# Fitting a Helical Binder to a Basic, Greasy Patch on a TfoX Domain

The target is the TfoX N-terminal domain-containing protein from Hyphomicrobiales, and its binding site poses a mixed chemical problem. Across its strands and loops run greasy side chains (M21, F22, M33, I64, M66), and among them stand positively charged ones (R17, R20, K45, R65, R67, R71, K107). A binder has to cover the grease without leaving the charges unanswered, and it must avoid bringing positive charge of its own too close to them.

The binder is a small helical protein of 87 residues. Its helices 1 and 3 face the target. In the starting model, helix 1 supplies W4, F8, L15, W20 and Y23, while helix 3 supplies E59, D62, F66, M69, F73 and E76.

Everything here, structures and binding outcomes alike, is computed from models of the two proteins together; nothing is measured. Each mutant is compared with the reference, meaning the best design so far.

Target sequence: MDARQLEAFFAPVLPVRTHRMFGGIGIYDGDAMFALSIGDRVYLKTDDITRPLHAEAGGEPFRIRMRGVLRETSYWSFPDGALTDAGAFAGWIALAREASGRAAARKLRPRASPSPAHPR

Starting binder, the first reference: SDAWERIFSRIIRLLDEGAWAIYGSKEARDESIRELRELKEELERLLRELEERGEDEEEIEDLRFFIRMLESFIAELERVNREEERQ

Folding the sequences together gives this model.
Amino acid sequence: MDARQLEAFFAPVLPVRTHRMFGGIGIYDGDAMFALSIGDRVYLKTDDITRPLHAEAGGEPFRIRMRGVLRETSYWSFPDGALTDAGAFAGWIALAREASGRAAARKLRPRASPSPAHPR
Amino acid sequence: SDAWERIFSRIIRLLDEGAWAIYGSKEARDESIRELRELKEELERLLRELEERGEDEEEIEDLRFFIRMLESFIAELERVNREEERQ
């Protein structure tokens, strides 16, 4: 899917913004990336809270091959049937937005290094 | 563990950090661009070594793919910088 198709795909739930990313298209809720489109599949951001829900529902991680070894990413597919059930579709997107929001909150935490006290 | 495992971890971390930098500060984007360029140069050195040996064609294709991904993402971050300057 291209950017316009992705905007239409998510439109029933929310307006999105897109940027080229990681061999595909990153999909944003405001400033927070919550989904990744690669090839003809859309993958949703997960974390330690939501990944088990995807796995139990039959979702699959986007994997990257390097030197014959497949490595899982934190982006997981919609489970089967979620694309044809509006409630399920919206629900999985909400979980992705929550995982993305937790990651954004962690990004805003100060680093351990103290700031130098010097005026400009 | 495997040197390739460490390279994979760096690729994923840098792409994730760059994804958040798109709407972050210019300073964060510039730092991400710098780190992505450094990693790209490291991968280019590895690619040249493998090409000289004439073996490991799957690994060569994987490195070329990752180098193109890094280039594409660097270009996107640079484009965002240019758009912010116009605003």
């Amino acid at each position: 899917m291209d950017a316009r198709q992705l905007e239409a795909f998510f439109a029933p739930v929310l307006p999105v913004r897109t940027h080229r990313m990681f061999g595909g298209i990153g999909i944003y809720d405001g400033d927070a990336m919550f989904a990744l489109s690669i090839g003809d599949r859309v993958y949703l951001k997960t974390d330690d809270i939501t990944r088990p829900l995807h796995a139990e529902a039959g979702g699959e991680p986007f994997r990257i091959r390097m030197r014959g070894v497949l490595r899982e990413t934190s982006y997981w597919s919609f489970p089967d049937g979620a694309l044809t059930d509006a409630g399920a579709f919206a629900g999985w997107i909400a979980l992705a937005r929550e995982a993305s929001g937790r990651a954004a909150a962690r990004k805003l935490r100060p680093r351990a290094s103290p700031s130098p006290a010097h005026p400009r | 563990s495997d040197a390739w495992e460490r390279i994979f971890s760096r690729i994923i971390r840098l792409l994730d950090e760059g994804a958040w930098a798109i709407y972050g500060s210019k300073e964060a984007r510039d730092e991400s661009i710098r780190e992505l360029r450094e990693l790209k140069e490291e991968l280019e050195r590895l690619l040249r070594e493998l090409e000289e040996r004439g073996e490991d064609e799957e690994e060569i294709e994987d490195l070329r793919f990752f180098i193109r991904m890094l280039e594409s993402f660097i270009a996107e971050l640079e484009r965002v910088n240019r758009e912010e300057e116009r605003q």

## Y23S/E76T

Q: Briefly: Y23S on helix 1 together with E76T on helix 3, and binding?

A: Predicted to impair it, so the reference stays. In the reference, Y23 hydrogen-bonds to the target's R17 and H19 and lies against both, as well as Y28 and D31. E76 hydrogen-bonds to H19. The mutant's model is too uncertain to show what S23 and T76 do instead. A likely reason is size: serine and threonine are smaller than the residues they replace and may not reach the same partners. The two edits are not separated here.

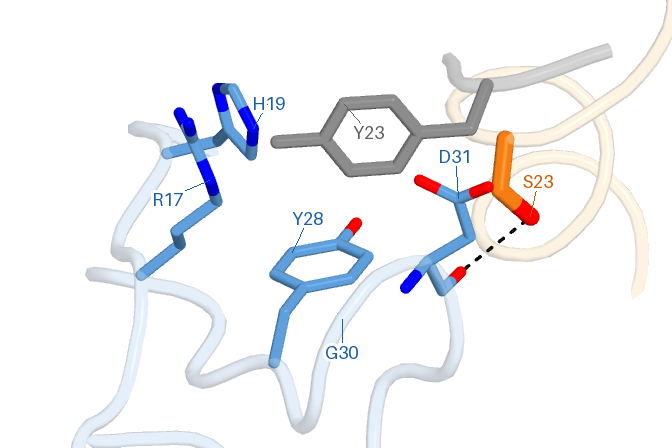
Close-up of Y23S near target residues R17, H19, Y28, G30 and D31, with the old side chain gray, the new one orange and the target's residues blue. These views use one predicted model apiece and draw its polar contacts as dashes; the text goes by what most predictions agree on, which may be fewer bonds.

## W4R/A21F/E76D

Q: Explain what W4R and A21F on helix 1, with E76D on helix 3, do to the binding of the binder.

A: They are predicted to impair it, and the reference is kept. W4 rests on the target's M66 and R67; R4 instead puts a positive charge near R67, and this repulsion may contribute to the loss. F21 gains contact with K107, where A21 had no steady partner. D76 loses E76's hydrogen bond to H19 and only grazes R20. The whole binder also shifts in the model, so the blame cannot be divided among the three edits.

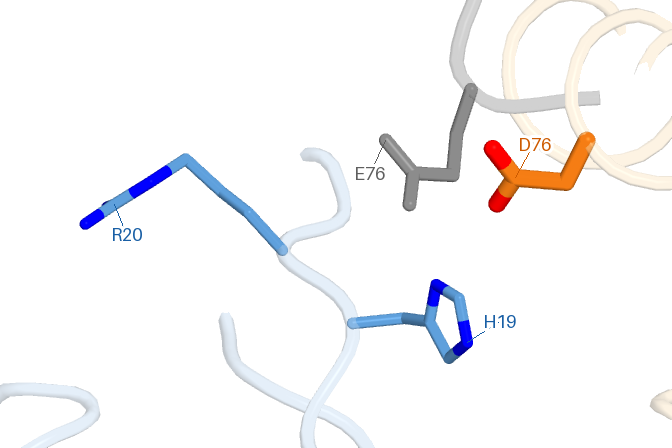
Close-up of E76D near target residues H19 and R20.

## W20D

Q: Say we engineer W20D into helix 1 of the binder. Gain, loss, or no real change in binding?

A: A large gain, by prediction, and W20D becomes the new reference. W20 lies against the target's A32, A103, A104 and K107. D20 gives up the three alanines but keeps K107, now through a salt bridge. The edit stands alone, so the gain belongs to it. The likely reason is charge: an acid answers the lysine, which a tryptophan cannot neutralize.

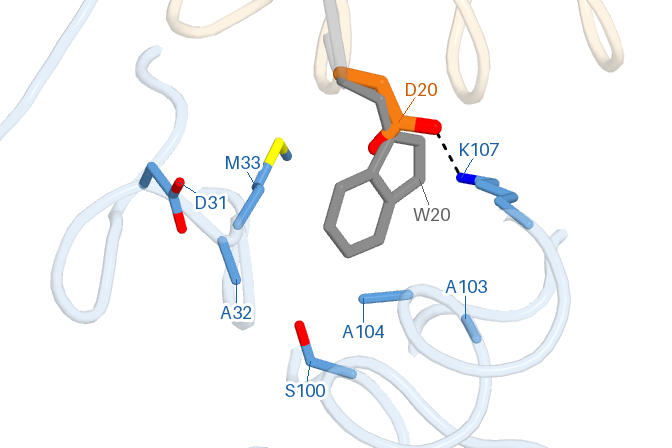
Close-up of W20D near target residues D31, A32, M33, S100, A103, A104 and K107.

## I12L/Y23F

Q: Would the I12L/Y23F variant, with both edits on helix 1, bind the target weaker than the reference, or stronger?

A: Weaker, most likely, so the reference does not change. F23 still touches R17, H19, Y28 and D31, but the hydrogen bonds to R17 and H19 are gone. Phenylalanine is tyrosine without the hydroxyl, and that missing polar group probably matters. L12 sits more firmly against T73 than I12 does, while the neighboring I22 loses its contact with Y28. With two edits made together, the share of each remains open.

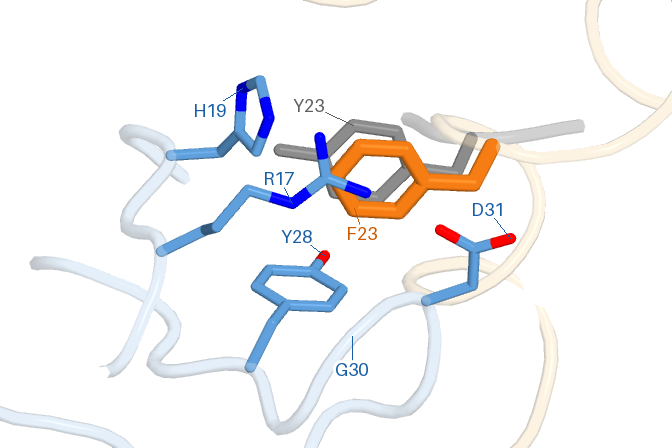
Close-up of Y23F near target residues R17, H19, Y28, G30 and D31.

## L14I

Q: Would ordering L14I, on helix 1, give me a better binder than I have now?

A: No, an equivalent binder is the prediction, and the reference stays. L14 has no steady partner on the target, whereas I14 reaches F22. Both side chains are greasy and of similar size, so the exchange is mild. The extra contact brings no visible benefit.

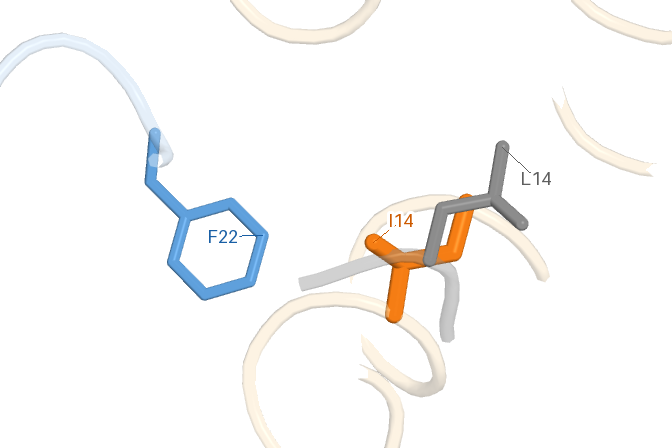
Close-up of L14I near target residue F22.

## A19P

Q: Briefly: A19P, on helix 1, and binding?

A: Predicted to impair it badly, so the edit is not carried forward. A19 touches the target's M21 and M33, and its backbone hydrogen-bonds to Y28. P19 keeps all of that and adds F22. Nearby, L15 gains I64 and D16 gains a hydrogen bond to the backbone of S74, while I22 loses Y28. On balance the contacts look no poorer, so they do not explain the size of this loss.

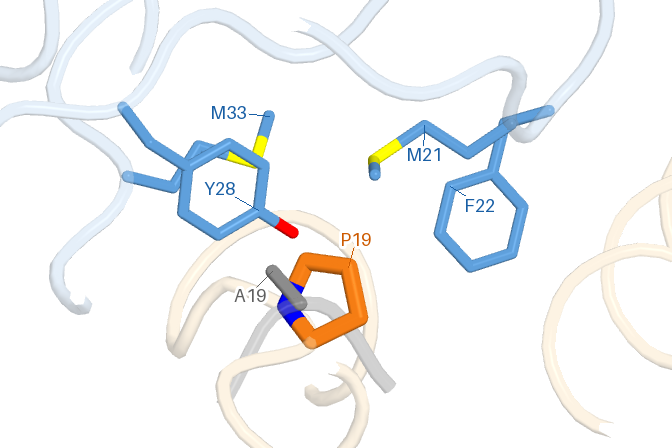
Close-up of A19P near target residues M21, F22, Y28 and M33.

## I12P

Q: Explain what I12P, on helix 1, does to the binding of the binder.

A: It is predicted to leave binding about unchanged, and the reference stays. I12 has only light contact with the target's I64 and T73, and P12 has no steady contact at all. W4 also loses M66, and F8 loses I64. Since I12 contributes little contact in this reference, there is probably little for the edit to take away.

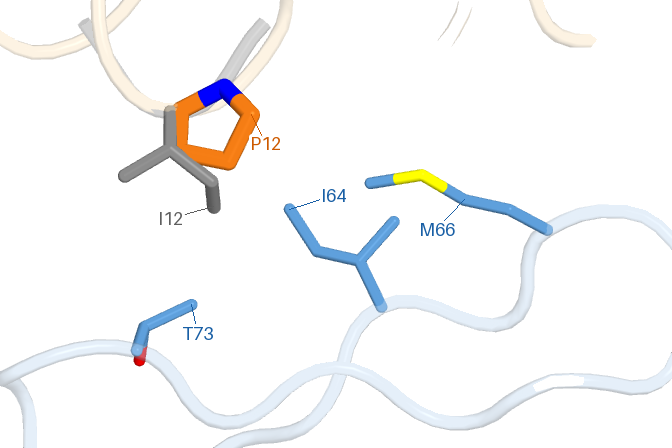
Close-up of I12P near target residues I64, M66 and T73.

## S9E/A28E/E58R

Q: Say we engineer S9E on helix 1, A28E on helix 2 and E58R on helix 3 into the binder. Gain, loss, or no real change in binding?

A: No real change is predicted, and the reference stays. Neither S9 nor E9 has a steady partner, and E28 only skims the target's R109. R58 lies against R65, a pairing of like charges, where E58 makes no steady contact in this reference. F66 gains contact with R65. Most of this edit happens away from firm contacts, which probably explains the flat result, though opposing small effects could also cancel.

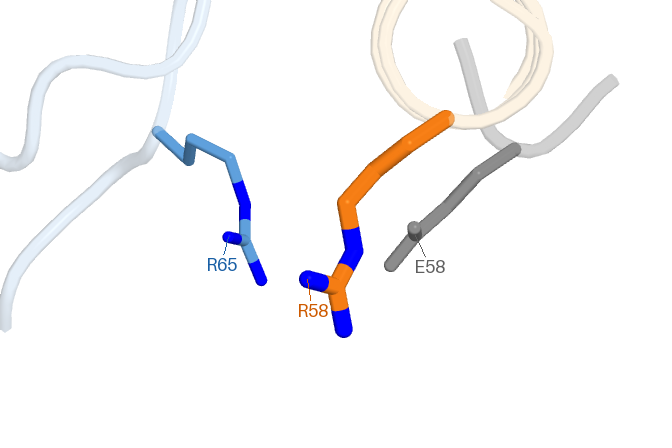
Close-up of E58R near target residue R65.

## D16Y/A19I

Q: Would the D16Y/A19I variant, edited twice on helix 1, bind the target weaker than the reference, or stronger?

A: Much weaker, most likely, so the reference is kept. D16 lightly touches the target's K45, S74 and Y75; Y16 loses K45 and touches the other two no more firmly. I19 keeps the contacts of A19, including the backbone hydrogen bond to Y28, and adds F22 and Y28 side-chain contact. Size is a possible reason, since both new side chains are much bulkier than the old ones. Which edit does the harm is not resolved.

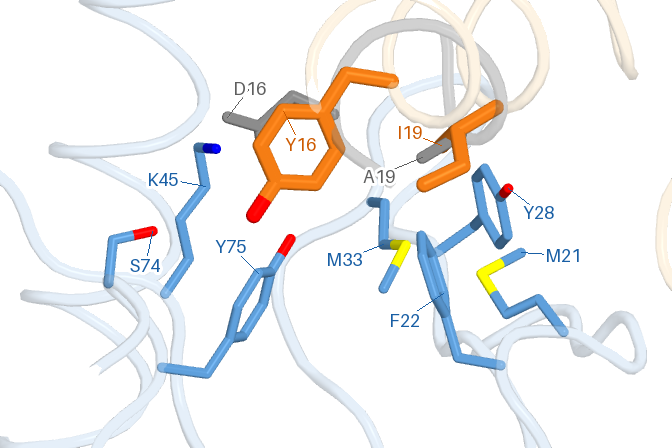
Close-up of A19I and D16Y near target residues M21, F22, Y28, M33, K45, S74 and Y75.

## I22M/F73Y

Q: Would ordering I22M on helix 1 with F73Y on helix 3 give me a better binder than I have now?

A: No, a worse binder is the prediction, and the reference stays. M22 touches the same target residues as I22, H19 and Y28. Y73 keeps F73's contact with M21 and adds F22. The listed contacts therefore give no reason for the loss, and the pair of edits leaves its source unassigned.

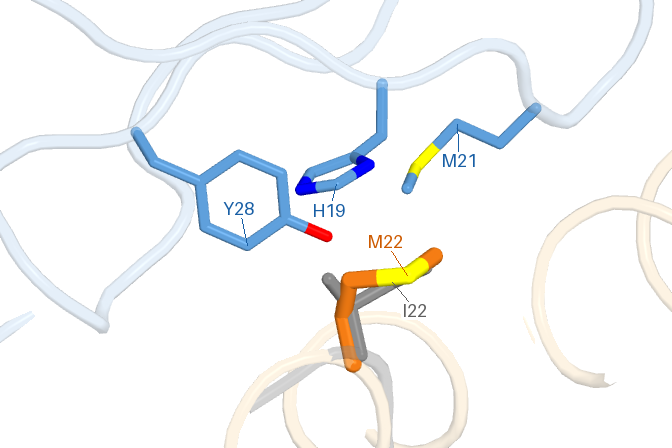
Close-up of I22M near target residues H19, M21 and Y28.

## I12T

Q: Briefly: I12T, on helix 1, and binding?

A: No real effect is predicted, so the reference remains. The light touch of I12 on I64 and T73 disappears, and T12 finds no steady partner. As with I12P, removing so faint a contact seems to cost little in this reference.

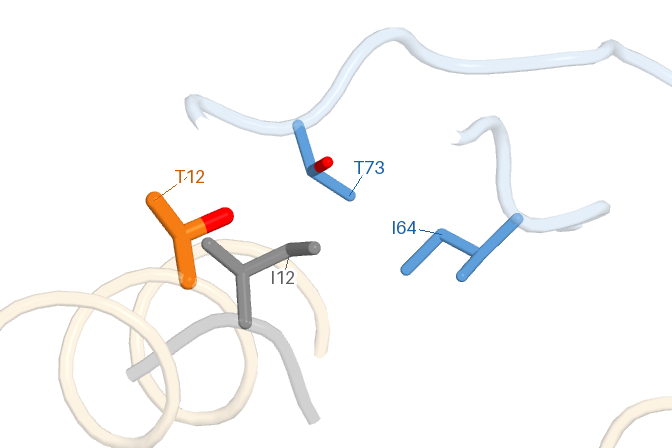
Close-up of I12T near target residues I64 and T73.

## Y23N

Q: Explain what Y23N, on helix 1, does to the binding of the binder.

A: It is predicted to impair binding, and the reference stays. N23 keeps the hydrogen bonds to the target's R17 and H19 and still touches R17 and D31. What goes missing is side-chain packing against H19 and Y28. Asparagine is polar but has no aromatic ring, so the ring itself probably contributes. Because this edit is made alone, it shows that keeping the hydrogen bonds is not enough in the model.

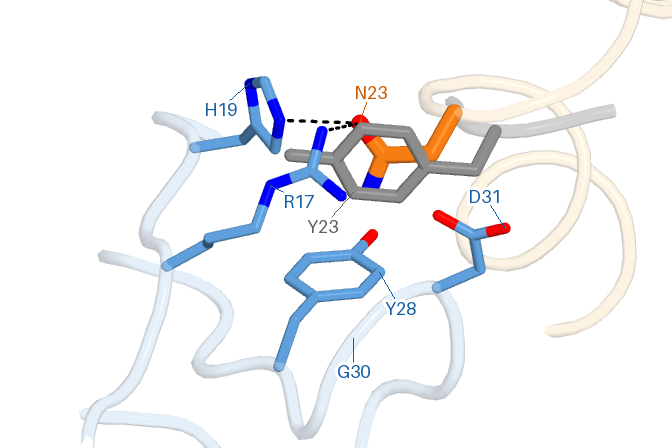
Close-up of Y23N near target residues R17, H19, Y28, G30 and D31.

## F8R/L15I/D16N

Q: Say we engineer F8R, L15I and D16N, all on helix 1, into the binder. Gain, loss, or no real change in binding?

A: A gain, by prediction, and all three edits enter the new reference. F8 sits on I64 and R71. R8 moves to M66 and V69 and hydrogen-bonds to the backbone of M66, though its charge lies close to the like charge of R71. I15 keeps F22 and adds T73 and Y75. N16 hydrogen-bonds to S74, both side chain and backbone, and its own backbone bonds to K45. I11 and I12 also settle on I64. The added polar contacts may help, but the gain belongs to the set, not to any one edit.

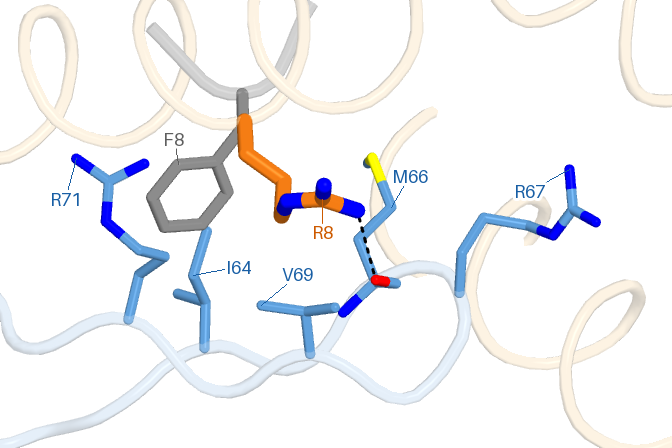
Close-up of F8R near target residues I64, M66, R67, V69 and R71.

## R8D

Q: Would the R8D variant, changed on helix 1, bind the target weaker than the reference, or stronger?

A: Weaker, most likely, so R8 stays in the reference. D8 forms salt bridges with the target's R67 and R71, which looks attractive on charge alone. Yet it loses V69 and the hydrogen bond to the backbone of M66, and E5 loses its own salt bridge with R71. The new acid probably competes in part with an acid already serving that arginine.

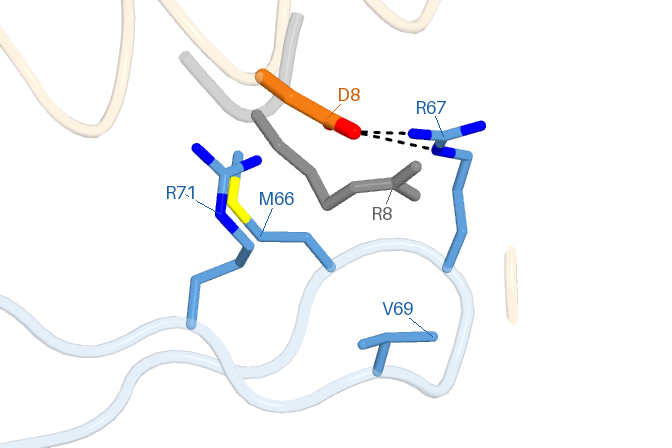
Close-up of R8D near target residues M66, R67, V69 and R71.

## I12Y/F66Y/M69V

Q: Would ordering I12Y on helix 1 with F66Y and M69V on helix 3 give me a better binder than I have now?

A: No, a much worse binder is the prediction, and the reference stays. I12 now touches I64, R71 and T73, but Y12 keeps only R71. Y66 gains a hydrogen bond to the backbone of R65 and keeps M66, yet loses I64. V69 still meets F22. E5 loses its salt bridge with R71, and I11 loses I64. Less greasy cover over I64 is a plausible cause, but the three edits cannot be told apart.

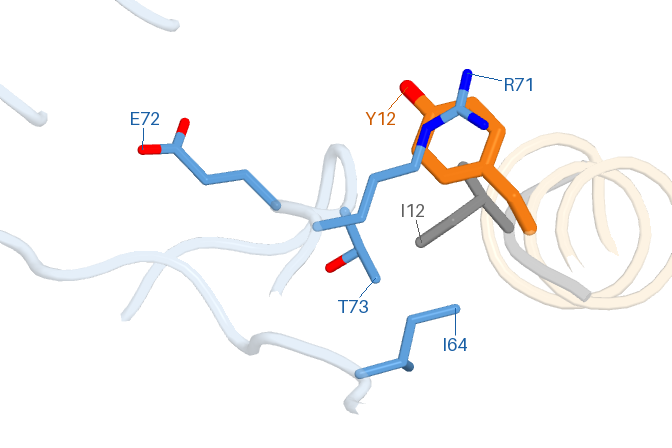
Close-up of I12Y near target residues I64, R71, E72 and T73.

## A19P/E59L

Q: Briefly: A19P on helix 1 together with E59L on helix 3, and binding?

A: Predicted to improve it, so both edits join the new reference. P19 keeps M21, M33 and the backbone hydrogen bond to Y28, and adds F22. L59 still lies against R67 but gives up E59's salt bridge with it. The contacts do not clearly explain the gain. A19P alone is predicted to be far worse in an earlier reference, one that also differs at positions 8, 15 and 16, so its effect seems to depend on its surroundings.

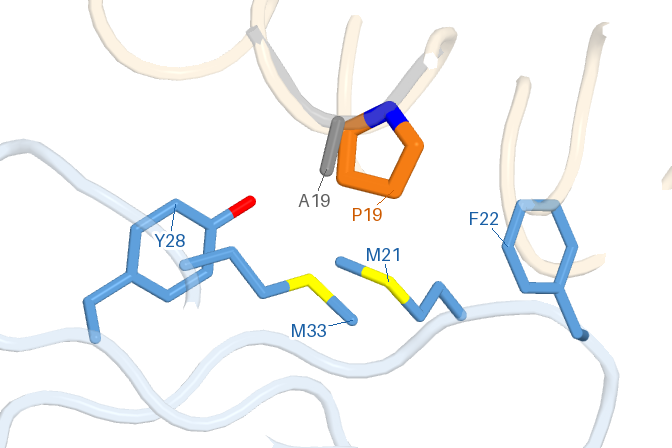
Close-up of A19P near target residues M21, F22, Y28 and M33.

## R8F/N16D/Y23F

Q: Explain what R8F, N16D and Y23F, all on helix 1, do to the binding of the binder.

A: They are predicted to impair it, and the reference stays. F8 covers more grease, adding I64 and R65, but loses the hydrogen bond to the backbone of M66. D16 keeps the hydrogen bonds of N16 to S74 and K45. F23 loses its hydrogen bonds to R17 and H19, and its contact with R17 and D31 altogether. Lost polar contacts are the likely theme, although no single edit can be held responsible.

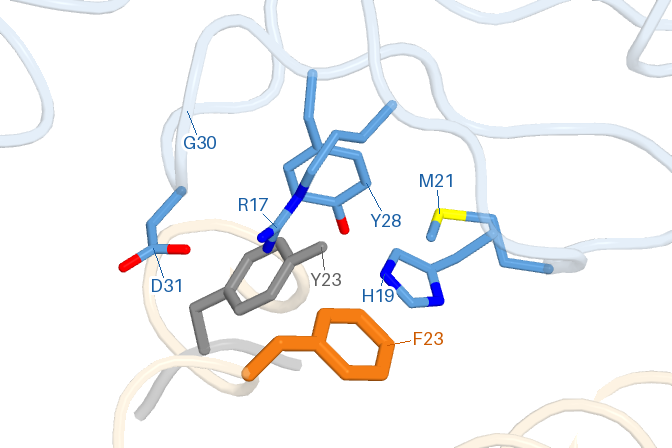
Close-up of Y23F near target residues R17, H19, M21, Y28, G30 and D31.

## A28E

Q: Say we engineer A28E, on helix 2, into the binder. Gain, loss, or no real change in binding?

A: No real change is predicted, so the reference stands. Neither A28 nor E28 has a steady contact with the target. A charge placed this far from any partner probably has little to act on.

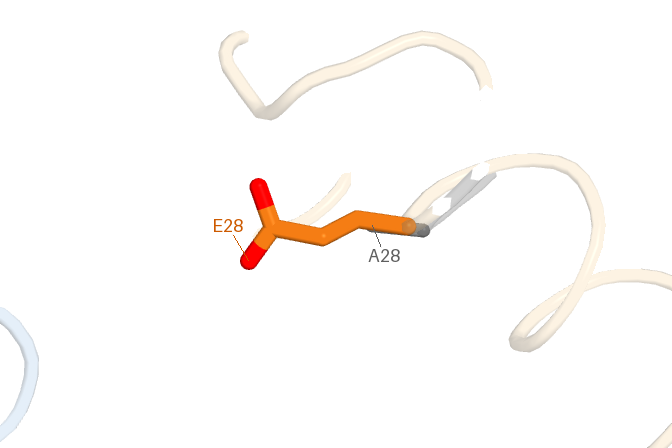
Close-up of A28E, with no target residue close enough to be drawn.

## The best design overall

The best design carries W20D, F8R, L15I, D16N, A19P and E59L, and is predicted to bind far better than the start.

Final binder: SDAWERIRSRIIRLINEGPDAIYGSKEARDESIRELRELKEELERLLRELEERGEDEELIEDLRFFIRMLESFIAELERVNREEERQ

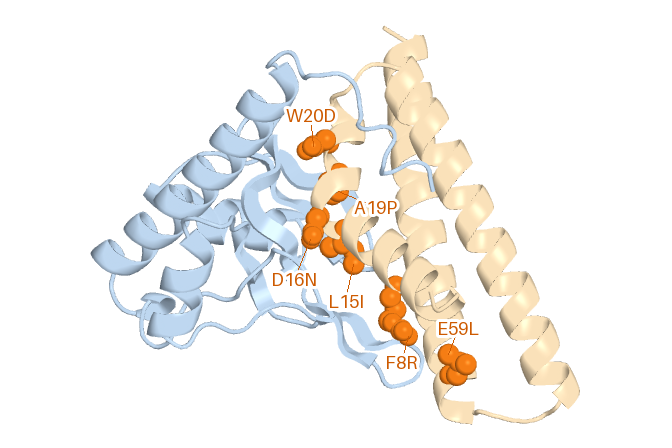
The whole final complex, with the target pale blue, the binder pale orange and the side chains that differ from the start shown as orange spheres.

## What this target wants from a binder

The predictions favor a helix 1 that alternates between grease and well-placed polar groups. Position 20 wants an acid facing K107; this is the clearest lesson, because W20D is tested alone and gains the most. Position 23 wants tyrosine. Asparagine keeps the hydrogen bonds without the ring and is predicted worse, and phenylalanine keeps a ring without the hydrogen bonds and fares worse in both sets that include it.

Position 8 favors arginine over aspartate, despite the basic surroundings, so matching charge by rule is not enough. Position 16 seems to suit a small polar side chain near S74 and K45, though it is never tested alone. Greasy residues at 11, 12 and 15 cover I64, F22 and T73. On helix 3, F66, M69 and F73 cover I64, M66, F22 and M21, while E58 and D62 answer R65 and E76 reaches H19.

The predictions advise caution with bulk at 16 and with a tyrosine at 12 or 66, although those edits came in sets. Proline at 19 deserves particular care: it looks harmful in one setting and belongs to an improved pair in another. Edits without firm contacts, such as A28E, change little.